Researcher: What surface does this antibody Fv cover on its target, the citrate lyase acyl carrier protein from Sporomusaceae?

Target sequence: MVLQTTAQAGTLESSDVMITVSPLPAGSGVEMELTSVVMKQYGEQIRSLMLEMLQEAQLTDVKLLVNDRGALECTLRARLTTALRRSCDEA

Starting design: VH: QVQLQESGPGLVKPSETLSLTCTVSGYSITKHLGVNWIRQPFGKGLEWMGYIDSGGRTYFNPSLKNRVTISRDTSKNQFSLKLSSVTAADTAVYYCARDGYFTSIAYWGQGTTVTVSS VL: DIQMTQSPSSLSASVGDRVTITCRASQDIDDNLNWYQQKPGKAPKLLIYYYGVLQSGVPSRFSGSGSGTDYTFTISSLQPEDIATYFCQQDFDFPFTFGGGTKLEIK

Here is the predicted structure of the unmutated complex.
């Protein structure tokens, strides 16, 4: 999977998540900004899920903005998947 | 590889509680891949019953009117489903299914049939 | 709840035919649509996710397309082993919901 452009998925509505993905130059690593209404309880789980998905996609140089409004794990996965696919399709 | 296997009694009497176990092998249920329970009445469509995530958070289909409980036992690498106050309408094949990284409901168990009958 | 309307409910075709099955969502599901194959007595098997991405090991004769509320599943050249019931499913929002299924038979 190769990211071509900045792309976004999801909403800021209750129980959803807005995710923005951007390619970064080679060697940058992963940059993640996570905001969540459940940060205290689930912030590390959300961060770990996002990183595992990027690793599974073999993406090493990516900026992620995650604004979570209480999304369940499956919703987090779905929104990141959509954002990643959109980033690839704009090439 | 990753396998999921449902088990439990094949026959349950009306008004009792249906109790099923999903045993997982080839992956730890503490990973970031949640589990769904789905059922299929014989010759009919699929109904999503609920979900438990890797952190233990649950969400249940409102159509089941709070009759559903989903839990897990991390020491046994197992998920459990309980459905209370069953009727003949609850006769179905019951599946557990794990998410994939990029999709929901990716890897299914073989299913177990539950008949609700006196 | 997001309702998934699948058509036709049954379909009969010859080996080598192009087969098309449709699925309509009651609201925009933002491409969050999966397709499953279920052979008699077996669990469903994921074929396609994110409306058009083939799951690993799925033959290239299977494809998906669509957007918004309208999605299509295609078998480009029907094979005898494709006898099954096919389901669409949305994973955009809870509760997840499935289409009613399409039973595919060989003439």

Modeller: A mostly helical one. Target residues have no prefix, H: and L: mark the heavy and light chains, and numbering is sequential along each chain. The heavy chain covers the helical stretch from Y42 to A57 and reaches E73 and R77. The light chain faces the basic R79, R85 and R86, and both chains meet over L72 and C74. All structures and binding outcomes here are computed predictions, not measurements.

Researcher: In which direction do H:H32->Y, H:R57->W and H:Y101->E together push binding?

Modeller: Sharply downward, in the prediction. Originally, H:H32 hydrogen-bonds to S48, H:R57 rests against Y42 and L72, and H:Y101 hydrogen-bonds to E52 and lies against E56. The variant cannot be placed reliably. A glutamate might repel E52 and E56, but no single replacement can be blamed.

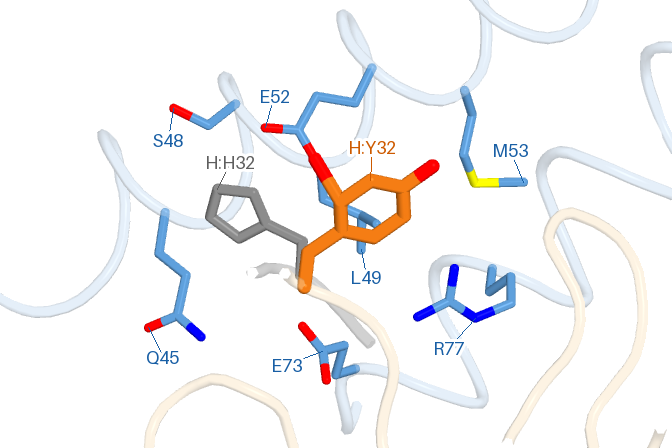
H:H32->Y near Q45, S48, L49 and E52, with the old side chain gray, the new one orange and target residues blue. Each close-up shows one of several predicted models, with close polar atoms joined by dashes; some don't hold up in repeat predictions, and the text doesn't count them.

Researcher: Do H:F102->Q, L:D30->Y and L:N32->I strengthen the binder's hold?

Modeller: No, predicted binding gets much weaker, with no dependable pose. The replacements remove a ring lying against M53, E56 and A57, an acid paired with R86, and an amide grazing A78 and T82. Any of these losses could matter.

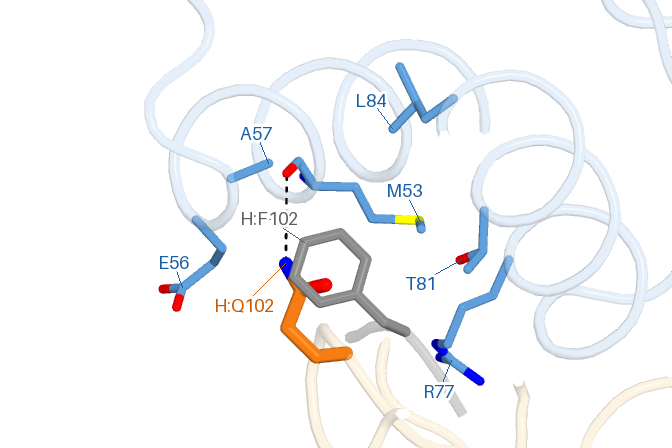
H:F102->Q beside M53, E56, A57 and T81.

Researcher: Does the H:R57->S variant gain or lose affinity?

Modeller: Neither; predicted affinity is about the same, so the starting sequence remains the working design. Serine only brushes Y42, whereas arginine covers Y42 and L72. New contacts elsewhere, including a hydrogen bond from H:H32 to E52, may compensate.

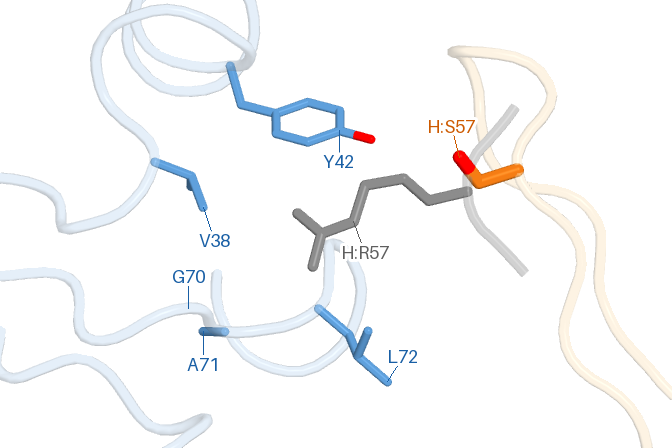
H:R57->S near Y42, A71 and L72.

Researcher: Would you expect L:Y50->M to help the binder engage?

Modeller: Yes, it should help, and it enters the working design. Tyrosine contacts T82 and R85; methionine keeps both and also reaches A78 and T81. Its flexible, nonpolar side chain may follow the helix more closely in this setting.

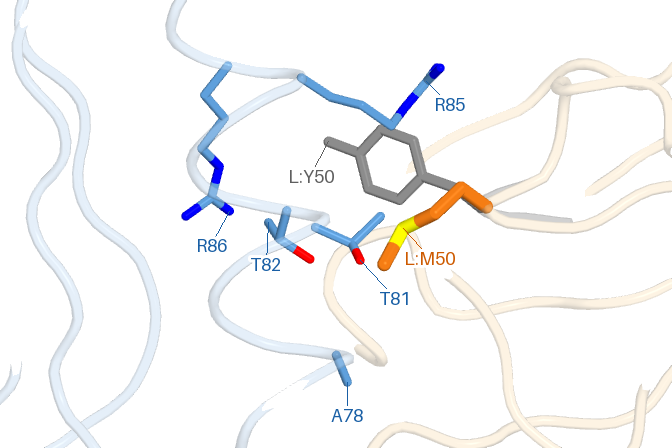
L:Y50->M beside A78, T81, T82 and R85.

Researcher: Which way do H:G34->V, H:S54->N and H:G55->K move binding?

Modeller: Far downward, as modelled. In the working design, H:S54 hydrogen-bonds to E73 through both side chain and backbone, and both glycines sit near that glutamate. Larger residues might crowd it, but without a trustworthy pose the cause stays open.

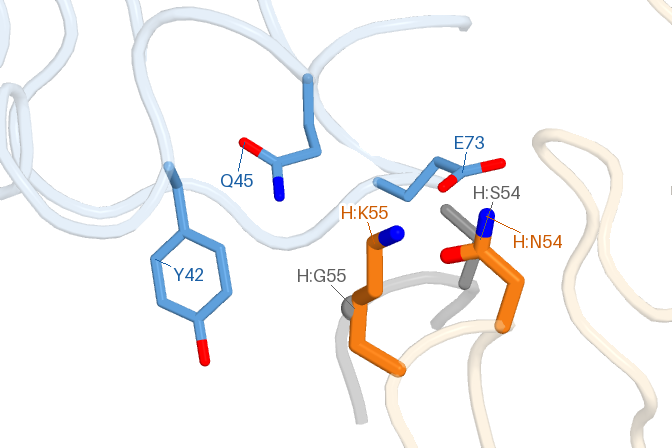
H:S54->N and H:G55->K near Y42, Q45 and E73.

Researcher: Do H:R57->Y, H:D99->Q and L:F96->I tighten the grip?

Modeller: No, computed binding weakens. The tyrosine hydrogen-bonds to Y42 but gives up arginine's contacts with L72 and the A71 backbone. Glutamine still touches R77 without aspartate's salt bridge, and isoleucine loses the ring's contact with C74. The whole binder also shifts, and these effects cannot be separated.

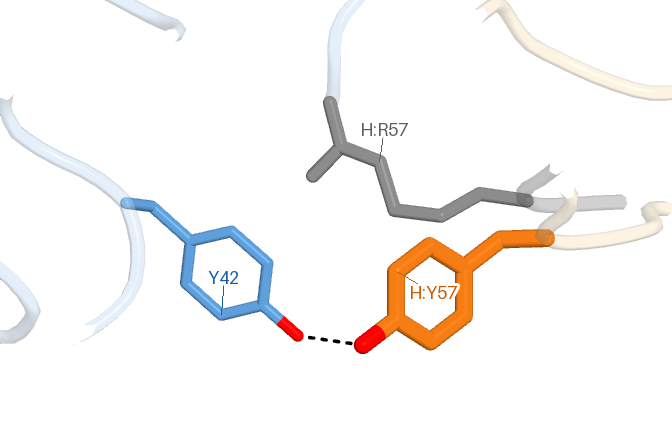
H:R57->Y beside Y42, with the old binder laid onto the new pose.

Researcher: Is affinity gained or lost with H:F102->Y?

Modeller: Neither; it is roughly conserved in the prediction, and phenylalanine stays. Tyrosine remains against E56 and hydrogen-bonds to its backbone, but leaves M53, A57 and T81. That looks like an even trade of packing for a polar contact.

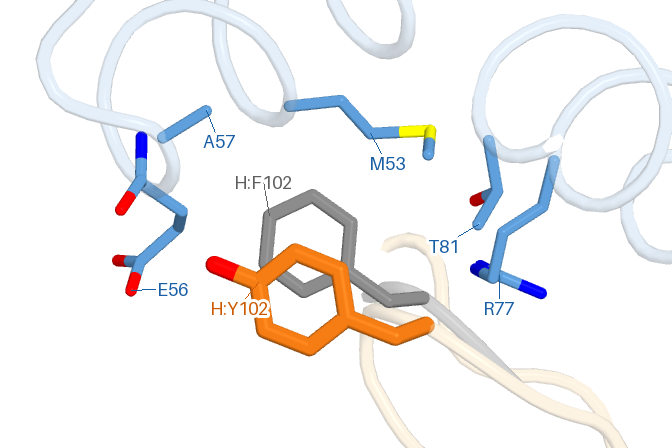
H:F102->Y among M53, E56, A57 and T81.

Researcher: Should L:V53->D help engagement?

Modeller: No, predicted engagement seems unaffected, so valine is kept. Its packing against R85 becomes a salt bridge. The charge pair may only just repay the cost of shedding water.

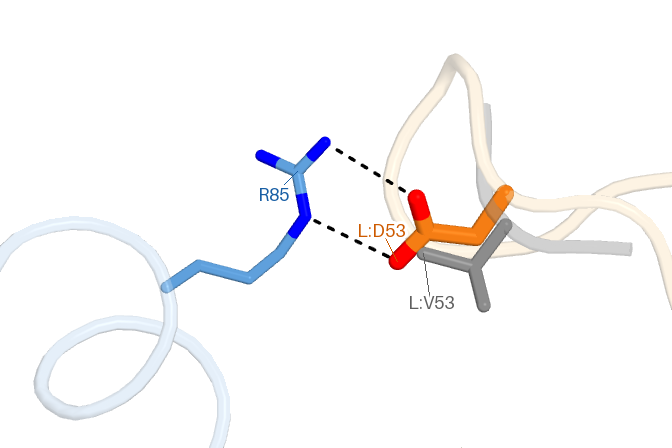
L:V53->D next to R85.

Researcher: Where does H:Y51->D push binding?

Modeller: Downward, by prediction. Tyrosine lies against L72 and C74 and hydrogen-bonds to the C74 backbone. Aspartate makes no lasting contact, probably because it is too short to reach, and H:R57 also loses hold of A71 and L72.

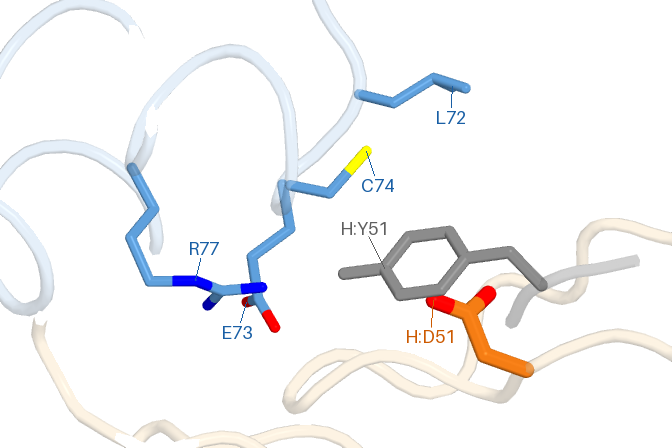
H:Y51->D near L72, E73 and C74.

Researcher: Does L:F92->Q strengthen the hold?

Modeller: No, modelled binding gets weaker. Phenylalanine rests against R79 while its backbone hydrogen-bonds to that residue; glutamine hardly reaches it. A flat ring probably gives the arginine a better surface to lie along.

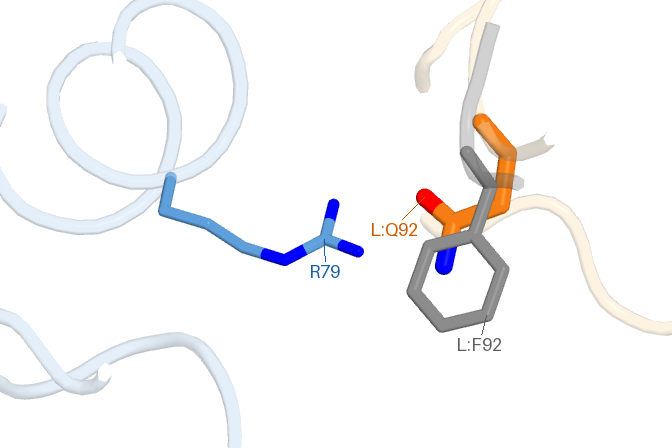
L:F92->Q next to R79.

Researcher: Does L:D30->E gain or lose affinity against the working design?

Modeller: Neither; computed affinity holds about level, and aspartate stays. Both acids form a salt bridge with R86, so the extra length seems to add little.

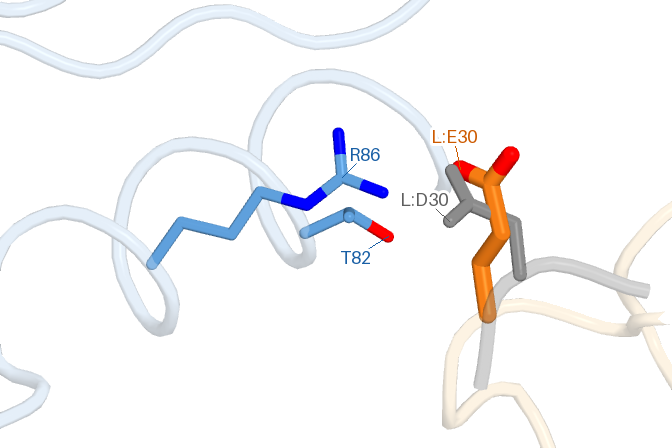
L:D30->E near T82 and R86.

Researcher: Would you expect H:Y51->F to help?

Modeller: No, it is expected to hinder engagement. Removing the hydroxyl removes the hydrogen bond to the C74 backbone, and the ring no longer settles against L72 and C74. Together with the aspartate result, this suggests the position needs both tyrosine's reach and its hydroxyl.

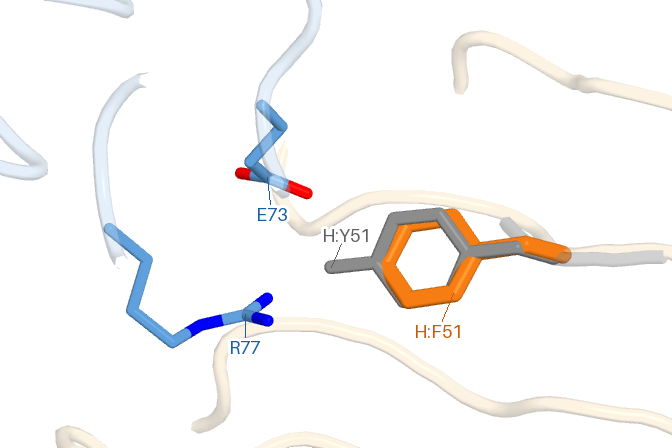
H:Y51->F near E73 and R77, with the old binder laid onto the new pose.

Researcher: In which direction does L:F92->Y push binding?

Modeller: Upward, in the prediction, and the working design takes it. Tyrosine keeps the same packing and backbone hydrogen bond with R79. That fits a preference for a ring here, though the contacts do not explain its advantage over phenylalanine.

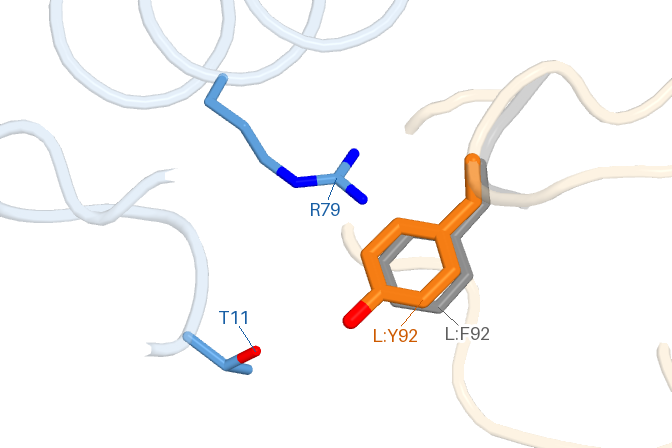
L:F92->Y near T11 and R79.

Researcher: Does H:L33->F strengthen binding?

Modeller: Yes, predicted binding strengthens, and this replacement is carried forward. The contacts do not show why: both residues only skim E73 and R77, and H:D99 actually loses its packing and salt bridge with R77. That bridge appears dispensable here.

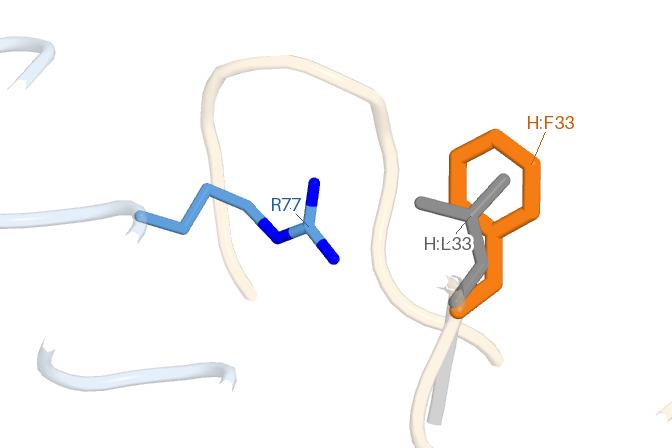
H:L33->F next to R77.

Researcher: Does the L:G52->D variant gain or lose affinity?

Modeller: Neither; modelled affinity is about unchanged, so the working design keeps glycine. Aspartate adds a salt bridge with R85 where glycine has no stable contact. As with L:V53->D, pairing with R85 seems insufficient by itself.

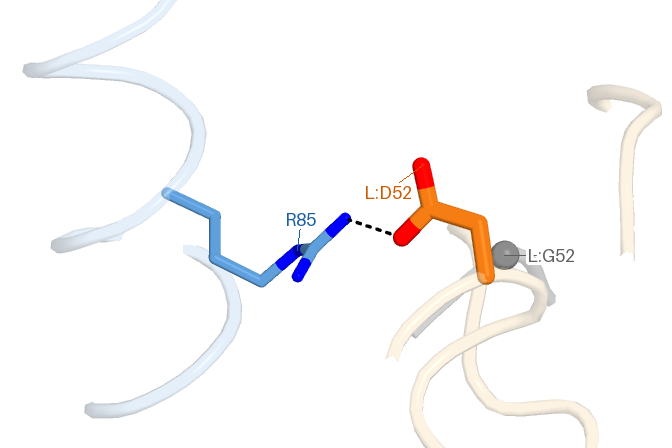
L:G52->D next to R85.

Researcher: Would you expect L:M50->Y, L:G52->D and L:D91->Y together to help engagement?

Modeller: Yes, they should help, and all are adopted. L:Y50 contacts T81, T82 and R85 and hydrogen-bonds to T82, but gives up methionine's contact with A78. L:Y91 now covers A78 and C74, where aspartate only grazes A78, and L:D52 pairs with R85. Nearby, H:F33 settles against R77 and H:T103 against A78. The new ring may take over methionine's role at A78, making tyrosine useful again at L:50, but no replacement can take sole credit.

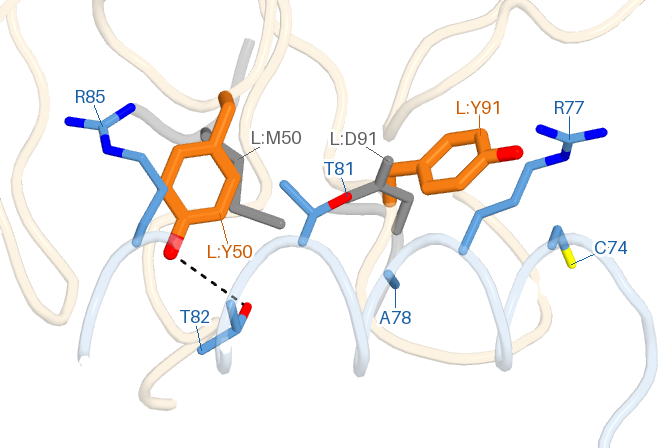
L:M50->Y and L:D91->Y among C74, A78, T81, T82 and R85.

Researcher: Which design comes out best overall?

Modeller: The one carrying H:L33->F, L:G52->D, L:D91->Y and L:F92->Y, with L:50 back at its original tyrosine. It is predicted to bind far better than the start, and its interface is modelled with confidence.

Final design: VH: QVQLQESGPGLVKPSETLSLTCTVSGYSITKHFGVNWIRQPFGKGLEWMGYIDSGGRTYFNPSLKNRVTISRDTSKNQFSLKLSSVTAADTAVYYCARDGYFTSIAYWGQGTTVTVSS VL: DIQMTQSPSSLSASVGDRVTITCRASQDIDDNLNWYQQKPGKAPKLLIYYYDVLQSGVPSRFSGSGSGTDYTFTISSLQPEDIATYFCQQYYDFPFTFGGGTKLEIK

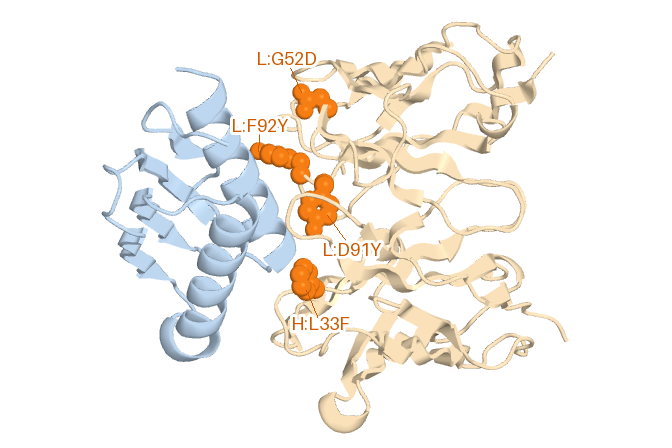
The whole final complex, with the target pale blue, the binder pale orange and side chains that differ from the start as orange spheres.

Researcher: What does this target want from a binder?

Modeller: The predictions favor aromatic side chains around L72, C74, A78 and R79. The clearest cases are tyrosine at H:51, with its hydroxyl on the C74 backbone, and a ring at L:92, preferably tyrosine, against R79. Phenylalanine is favored over leucine at H:33, beside R77. L:Y91, L:F94 and L:F96 surround C74, though their individual shares are unknown. At L:50, the choice between methionine and tyrosine against T81 and T82 seems to depend on the neighbors.

Around that center, the best model keeps hydrogen bonds from H:H32 to S48 and E52 and from H:S54 to E73, with the rings of H:Y101 and H:F102 along E52 to A57. The edges look more tolerant: serine serves at H:57, tyrosine at H:102, and either acid at L:30 opposite R86, while an added acid near R85 brings no clear predicted gain alone.

The predictions argue against removing the H:Y51 hydroxyl or the ring at L:92. They also disfavor the combined replacements that add bulk beside E73 or disturb several established contacts at once.